# Reading a minibinder's interface with a TetR regulator

An aspartate on one of the target's helices gathers an arginine, a lysine and a phenylalanine of the binder around it, so that charge pairing and nonpolar packing sit side by side. The target is a TetR family transcription regulator from Lactobacillaceae, and the binder is a helical miniprotein of 65 residues. Nothing here is measured: every structure and outcome is a computed prediction.

Target sequence: MPRRRNTQRRMEIVNTAFRLFAEQGYANVQMKDIAIACDISKSLLQHYFPKKIVLLSTMLNELTLSAFIYSNEQLTMLSSYQRTMIQMSFVLRMLDENPTMEHFIQDIFESPELTTEMVLVTLDWLEAIGVEGEAAMIRYALNFALSGGMAVFFKRKILRASVGMIAENIDQAFYLLLGENTEKIDQIYLSTAKYNTDYYYQQFITYLHKHATLDLSTEIKI

Starting binder: SRELFKLFFKVLQEIYNKQRDPNSKFSPEDIKSFFEELIEIKKASWGLTDEETMEKLRKLLEKLK

Folding the sequences together gives this model.
Amino acid sequence: MPRRRNTQRRMEIVNTAFRLFAEQGYANVQMKDIAIACDISKSLLQHYFPKKIVLLSTMLNELTLSAFIYSNEQLTMLSSYQRTMIQMSFVLRMLDENPTMEHFIQDIFESPELTTEMVLVTLDWLEAIGVEGEAAMIRYALNFALSGGMAVFFKRKILRASVGMIAENIDQAFYLLLGENTEKIDQIYLSTAKYNTDYYYQQFITYLHKHATLDLSTEIKI
Amino acid sequence: SRELFKLFFKVLQEIYNKQRDPNSKFSPEDIKSFFEELIEIKKASWGLTDEETMEKLRKLLEKLK
């Protein structure tokens, strides 16, 4: 069946590219390297994925969509605010425990083009879970809080900053810029403690391995 | 495409809204079935065009109301 062969070929290409990006760094991997690793021509590769950034956006969309489905399926009674806070905490913990995955994400934040892709995918999720605000302000607040917070995160050992403090500060900066009350933000953050546990974190990691089409076995430990 | 991912997120939002609605006509098993169908569409999308995937998502959205 031509469609089934297309599906398997696309999955093999994306998984191979993901491994190469994680192992060698996004900037160091060329389309020809991916084609060689897949034992296909560059022409055939470009038929499926015209540009390297299309491969990256495919990976980001797969990871992000899987994580967002987890949040809605497994954390059923959370408000929009609680969901954003839990998700930030889990993502930063995952990166802290998995240096290869951290390097992959760091490559994204070192490129304005790739950071823009990450922000746009995140904006789509924030809209879907009902985060309130004018779209331009949400985009501004997200860029401010996420770019600043991730810069601190990548330097956390030098700055002697804890993962939990960084996650909380990202959430605080984002919601304060949207005009939320400090006392309300703190109360909502405290209410997430029930869900910010090893049990729910391990559910999140297991869920990503089960439902993301990407082979995460070398980049994210269970 | 952004349009495709917006539709994924819209379906996700509708399932979430029905899940939280205490007066919803949908049982917990119905909600679980909707999430499972969304996951299957996501997996199937690797072999489909964006338009084919969006058509499946629109059909799922109609089931939600």

Each candidate makes one or two substitutions in the best design so far, which at first is the starting binder. Substitutions always refer to the binder.

## Helix 1 and the surface around target D124

The first candidate combines F8I and Q19L, both in helix 1. Binder F8 rests against target L65, and binder Q19 against target T76. With these substitutions, the binder is predicted to hold the target about as firmly, so the starting design stays. Both new side chains keep the same partners, although binder L12 loses contact with target F68. Neither contact seems to demand its original side chain.

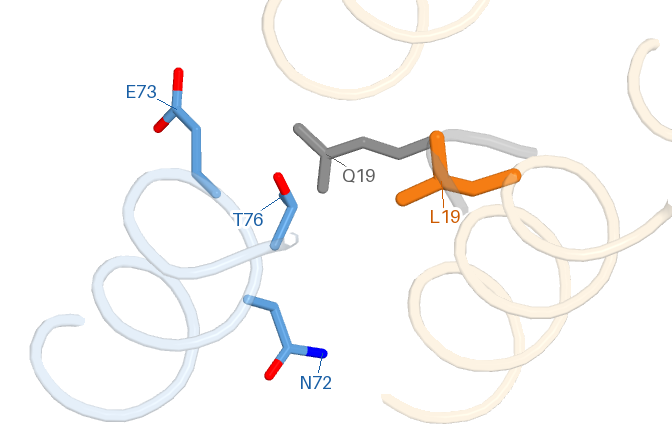
Q19L beside target N72, E73 and T76, with the old side chain in gray, the new one in orange and target residues in blue. The close-ups each come from a single predicted structure, whose polar contacts are dashed; the text counts only contacts that most of the models share.

Next come R2Y in helix 1 and G47Q at the end of helix 2. Binder R2 touches target L120 and forms a salt bridge with D124, while the backbone of binder G47 hydrogen-bonds to target R3 and T7. The predicted effect on binding is unfavorable, and the pair is dropped. The variant cannot be placed on the target with confidence, so there are no new contacts to read. Losing the charge pair could be responsible, as could losing glycine's backbone freedom.

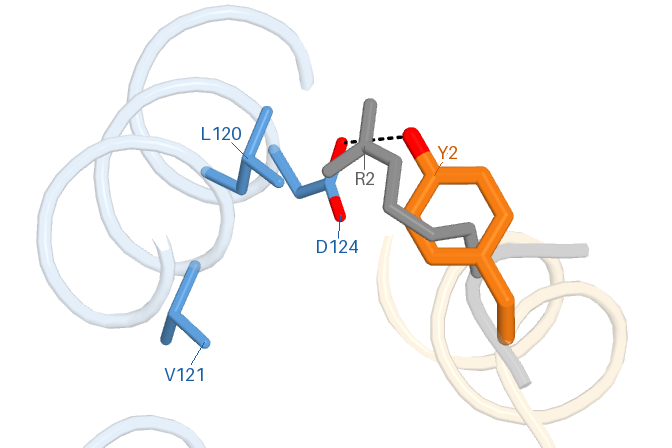
R2Y with target L120, V121 and D124.

F5R and L12A both alter helix 1. Binder F5 lies against target N61, and binder L12 against target F68, I69 and N72. Predicted binding by this variant far surpasses that of the starting design, and both substitutions are carried forward. Binder R5 hydrogen-bonds to target N61, touches V121 and forms salt bridges with E117 and D124. Binder A12 sits against target N72 and hydrogen-bonds to it through the backbone. Arginine plausibly suits this acidic patch, and alanine may let the helix settle more comfortably, but this candidate cannot divide the credit.

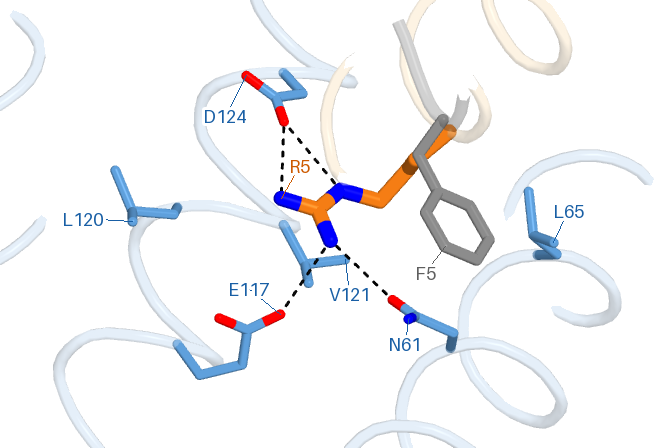
F5R among target N61, E117, V121 and D124.

Y16F removes a hydroxyl farther along helix 1. Binder Y16 now lies against target N72, T76 and R83 and hydrogen-bonds to the backbone of L78. With Y16F, the binder is expected to hold the target more firmly, and the substitution is kept. The ring retains its neighbors and gives up the hydrogen bond. Elsewhere, binder K6 gains a salt bridge to target E127, and binder F9 and A12 gain contacts with target A128 and F68, respectively, while helix 2 loses hydrogen bonds to target S66 and T213. A small reseating of helix 1 may outweigh these losses.

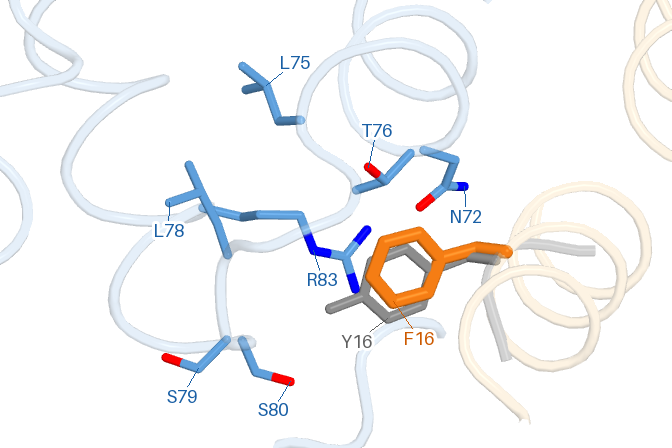
Y16F near target N72, T76, L78 and R83.

R5Q puts a neutral amide in place of the arginine that hydrogen-bonds to target N61, touches V121 and pairs with D124. The substitution has essentially no effect on computed binding, and the binder keeps R5. Glutamine lies against target N61 and hydrogen-bonds to its backbone. The salt bridge from this position therefore looks dispensable, at least when a polar side chain still engages N61.

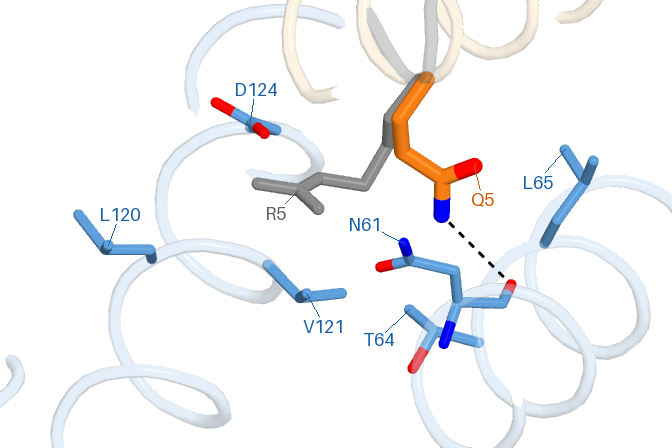
R5Q with target N61, V121 and D124.

F9M changes the middle of helix 1, where binder F9 nestles among target L65, F68, D124, W125 and A128. Modelled binding by the F9M variant surpasses that of the best design so far, so it joins F5R, L12A and Y16F. Methionine touches the same residues, while binder A12 gains contact with target N72 and binder K42 recovers its hydrogen bond to target S66. A flexible nonpolar chain may fit this largely hydrophobic hollow more easily than a rigid ring.

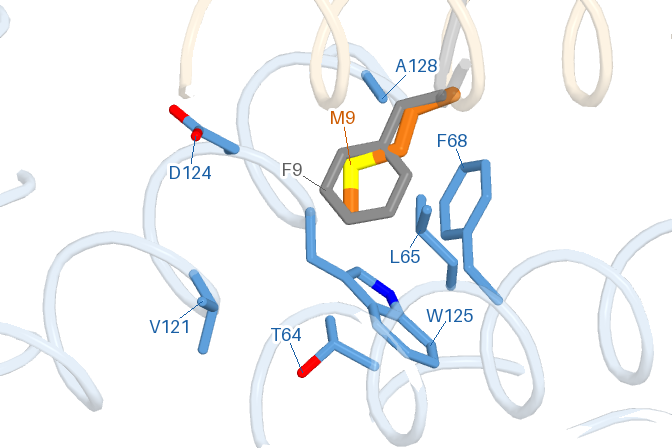
F9M among target L65, F68, D124, W125 and A128.

## The rim at target R3 and the center at target F68

L48W enlarges a residue in the loop after helix 2, where binder L48 only grazes target R3. With L48W, the binder is predicted to hold the target just as firmly, and leucine stays. The indole lies against target R3, and binder W46 regains a hydrogen bond to target T213. Added contact at this edge apparently counts for little.

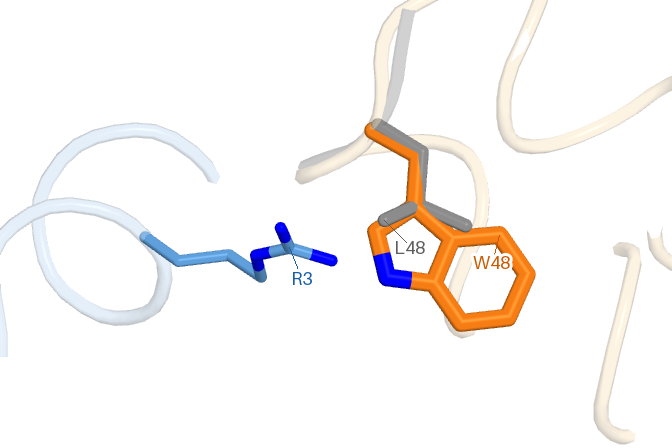
L48W beside target R3.

L48D puts a negative charge in place of the same leucine, at the fringe of target R3. The computed effect on binding is neutral, and the substitution is not kept. Aspartate forms a salt bridge with target R3, and the bond from binder W46 to target T213 again appears. A charge pair at the rim must compete with water, which may explain why it brings no clear gain.

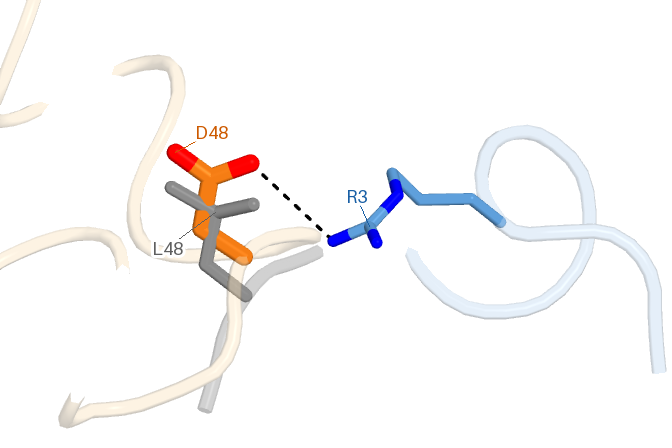
L48D beside target R3.

Back in helix 1, A12Y places an aromatic ring where binder A12 meets target F68 and N72. Predicted binding by this variant trails far behind that of the best design so far, and alanine remains. The tyrosine touches target F68 and I69, but binder Q13 and F16 lose their contacts with target R83, and binder Q19 leaves target T76. Binder R20 also comes close to the like charge of target R83. The bulky ring probably displaces the far end of the helix, which fits the earlier gain from the pair that included L12A.

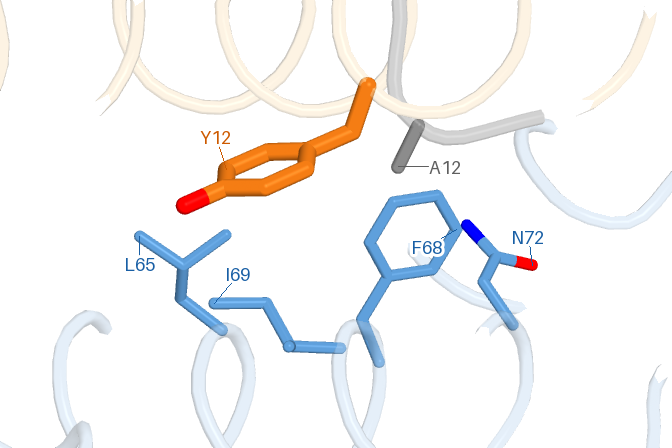
A12Y with target L65, F68, I69 and N72.

E52W, in helix 3, replaces a glutamate that forms a salt bridge with target R3. With tryptophan here, the binder is expected to hold the target about as firmly, so glutamate stays. The ring touches target M1, and the salt bridge is gone. Either the exchange is even or, as binder position 48 suggests, side-chain contacts with the target's N-terminus matter little.

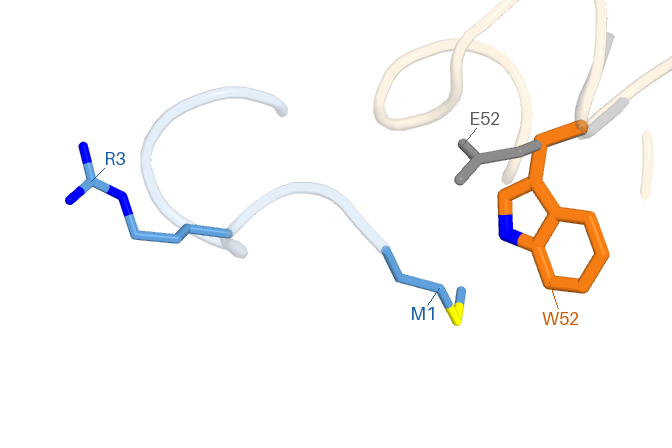
E52W near target M1 and R3.

## Helix 2 and its neighbors in helix 1

L38P falls within helix 2, where binder L38 leans on target I69. The predicted effect on binding is strongly unfavorable, and the substitution is rejected. No reliable arrangement of the complex emerges. Proline lacks the amide hydrogen that a helix uses for its backbone bonds, so a distorted helix is a likely cause, beyond any loss of leucine's contact.

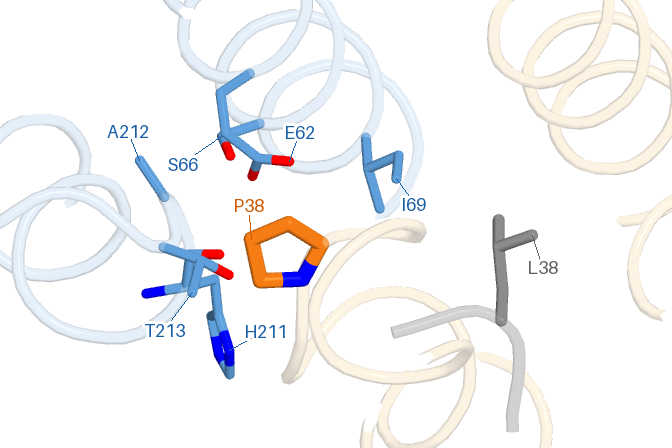
L38P, laid onto the earlier design's pose, near target S66, I69 and H211.

R20N and K42Y alter helices 1 and 2 together. Binder R20 hydrogen-bonds to the backbone of target T76 and L78. Binder K42 pairs with target E62, lies along L65 and I69, and hydrogen-bonds to S66 and the backbone of H211. Computed binding by this variant trails that of the best design so far, and neither substitution is kept. Binder N20 merely brushes target M77. Binder Y42 hydrogen-bonds to target E62 and S66 and still touches L65, but lacks the salt bridge and the contacts with I69 and H211. Losing either long, positive side chain could account for the decline.

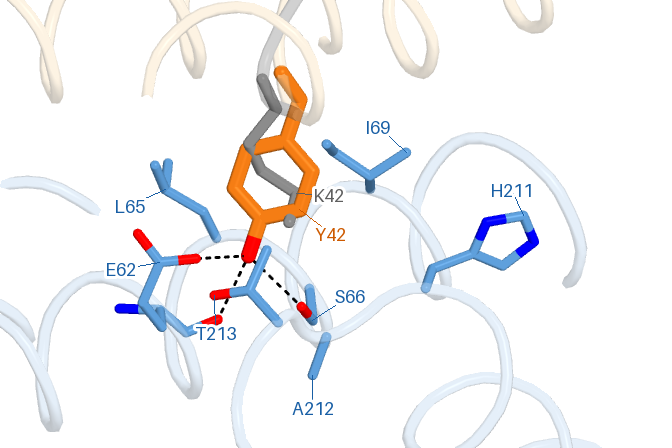
K42Y among target E62, L65, S66, I69 and H211.

F16Y and W46Y introduce a tyrosine in each of these helices. Binder F16 touches target N72, T76 and R83. Binder W46 occupies a pocket of target R10, M11, V14, T58, E62 and T213, with its backbone hydrogen-bonded to R10. With both tyrosines, the binder is predicted to hold the target just as firmly, and the best design so far stands. Binder Y16 restores the bond to the backbone of target L78. Binder Y46 loses contact with target V14 but reaches T7 and hydrogen-bonds to E62 and T213. Since phenylalanine was favored at position 16 earlier, opposing effects may cancel, or that preference may have faded with binder M9 in place.

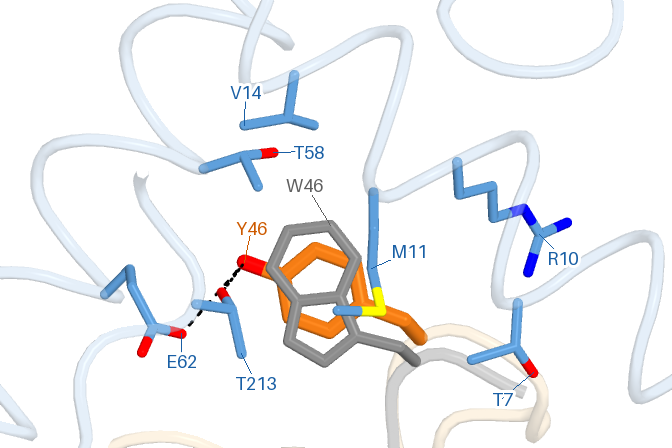
W46Y among target T7, R10, M11, V14, T58, E62 and T213.

F16E and I39Q make two nonpolar positions polar. Binder F16 lies against target N72, T76 and R83, and binder I39, in helix 2, against target I69 and H211. The pair has no clear effect on modelled binding and is not carried forward. Binder E16 still touches target N72 and T76 and forms a salt bridge with R83. Binder Q39 keeps isoleucine's partners and adds a hydrogen bond to target Y207. These gains may be offset elsewhere, since binder Q13 loses its bond to target R83 and binder R20 approaches that same positive side chain.

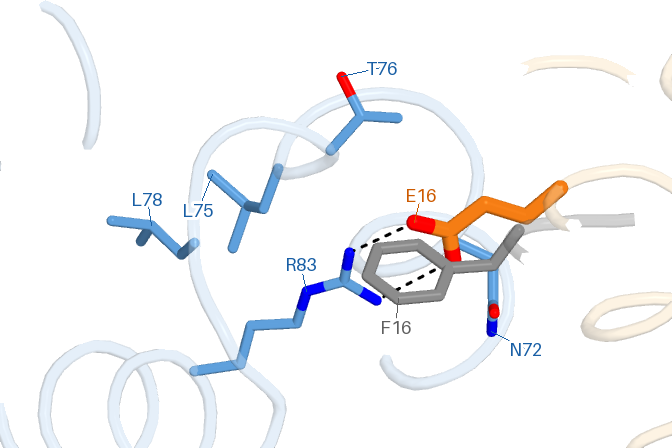
F16E near target N72, T76 and R83.

I39A and K42Q shorten neighboring side chains on helix 2. Binder I39 touches target I69 and H211, while binder K42 reaches both of these as well as target E62, L65 and S66. Predicted binding falls short of that of the best design so far, and the pair is dropped. Binder A39 hardly reaches target H211. Binder Q42 hydrogen-bonds to target E62 and S66, without lysine's salt bridge or nonpolar contacts. Both candidates that replace this lysine fare worse, which suggests that it matters, though neither changes it alone.

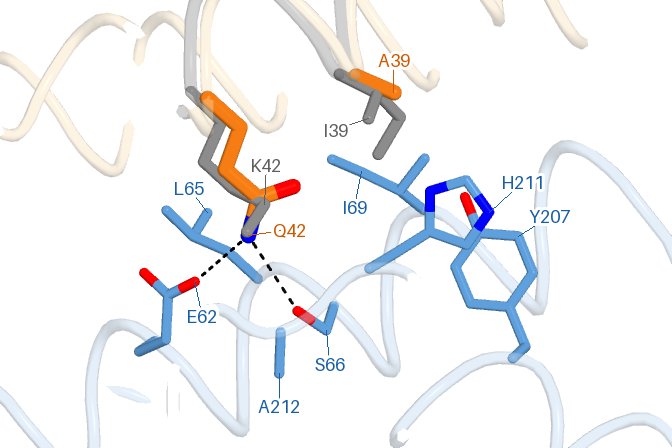
K42Q and I39A with target E62, L65, S66, I69 and H211.

R2K and W46Y change the arginine that pairs with target D124 and the tryptophan in the pocket around target M11 and T58. With these substitutions, the binder is expected to hold the target less firmly, and neither is kept. Binder K2 only skims target L120 and D124, with no salt bridge. Binder Y46 retains most of the pocket contacts and hydrogen-bonds to target T213. Because W46Y was tolerated in another pairing, suspicion falls on R2K, but neither substitution is tested alone.

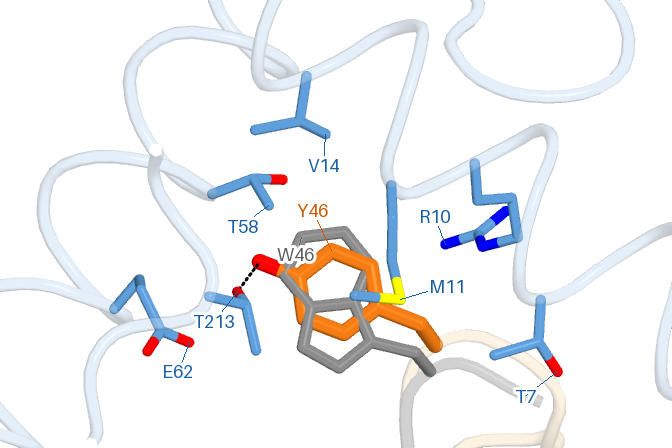
W46Y with target R10, M11, V14, T58 and T213.

## The whole interface

The best design overall carries F5R, F9M, L12A and Y16F. Its predicted binding is far better than that of the starting design, and its interface is modelled with confidence.

Final binder: SRELRKLFMKVAQEIFNKQRDPNSKFSPEDIKSFFEELIEIKKASWGLTDEETMEKLRKLLEKLK

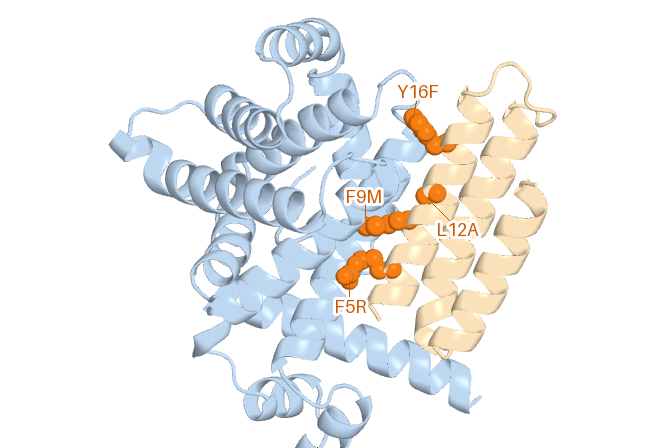
The final complex, with the target in pale blue, the binder in pale orange and the side chains that differ from the start as orange spheres.

The predictions favor a binder whose first helix fits closely along target L65, F68 and N72. That means a small residue at binder position 12, flexible methionine at 9, and a polar side chain at 5, either arginine or glutamine, to engage target N61. Phenylalanine is favored at binder position 16, although tyrosine and glutamate are tolerated alongside other substitutions.

On the less certain evidence of paired substitutions, the predictions also favor arginine at binder position 2 for target D124 and lysine at 42 for target E62. Binder R20, G47 and a side chain at 39 long enough to reach target I69 are worth keeping on the same grounds. An aromatic ring at binder position 46 fills the pocket by target M11, though nothing else is tried there, while binder positions 48 and 52 are permissive. The clearest things to avoid are a bulky ring at position 12 and proline within helix 2.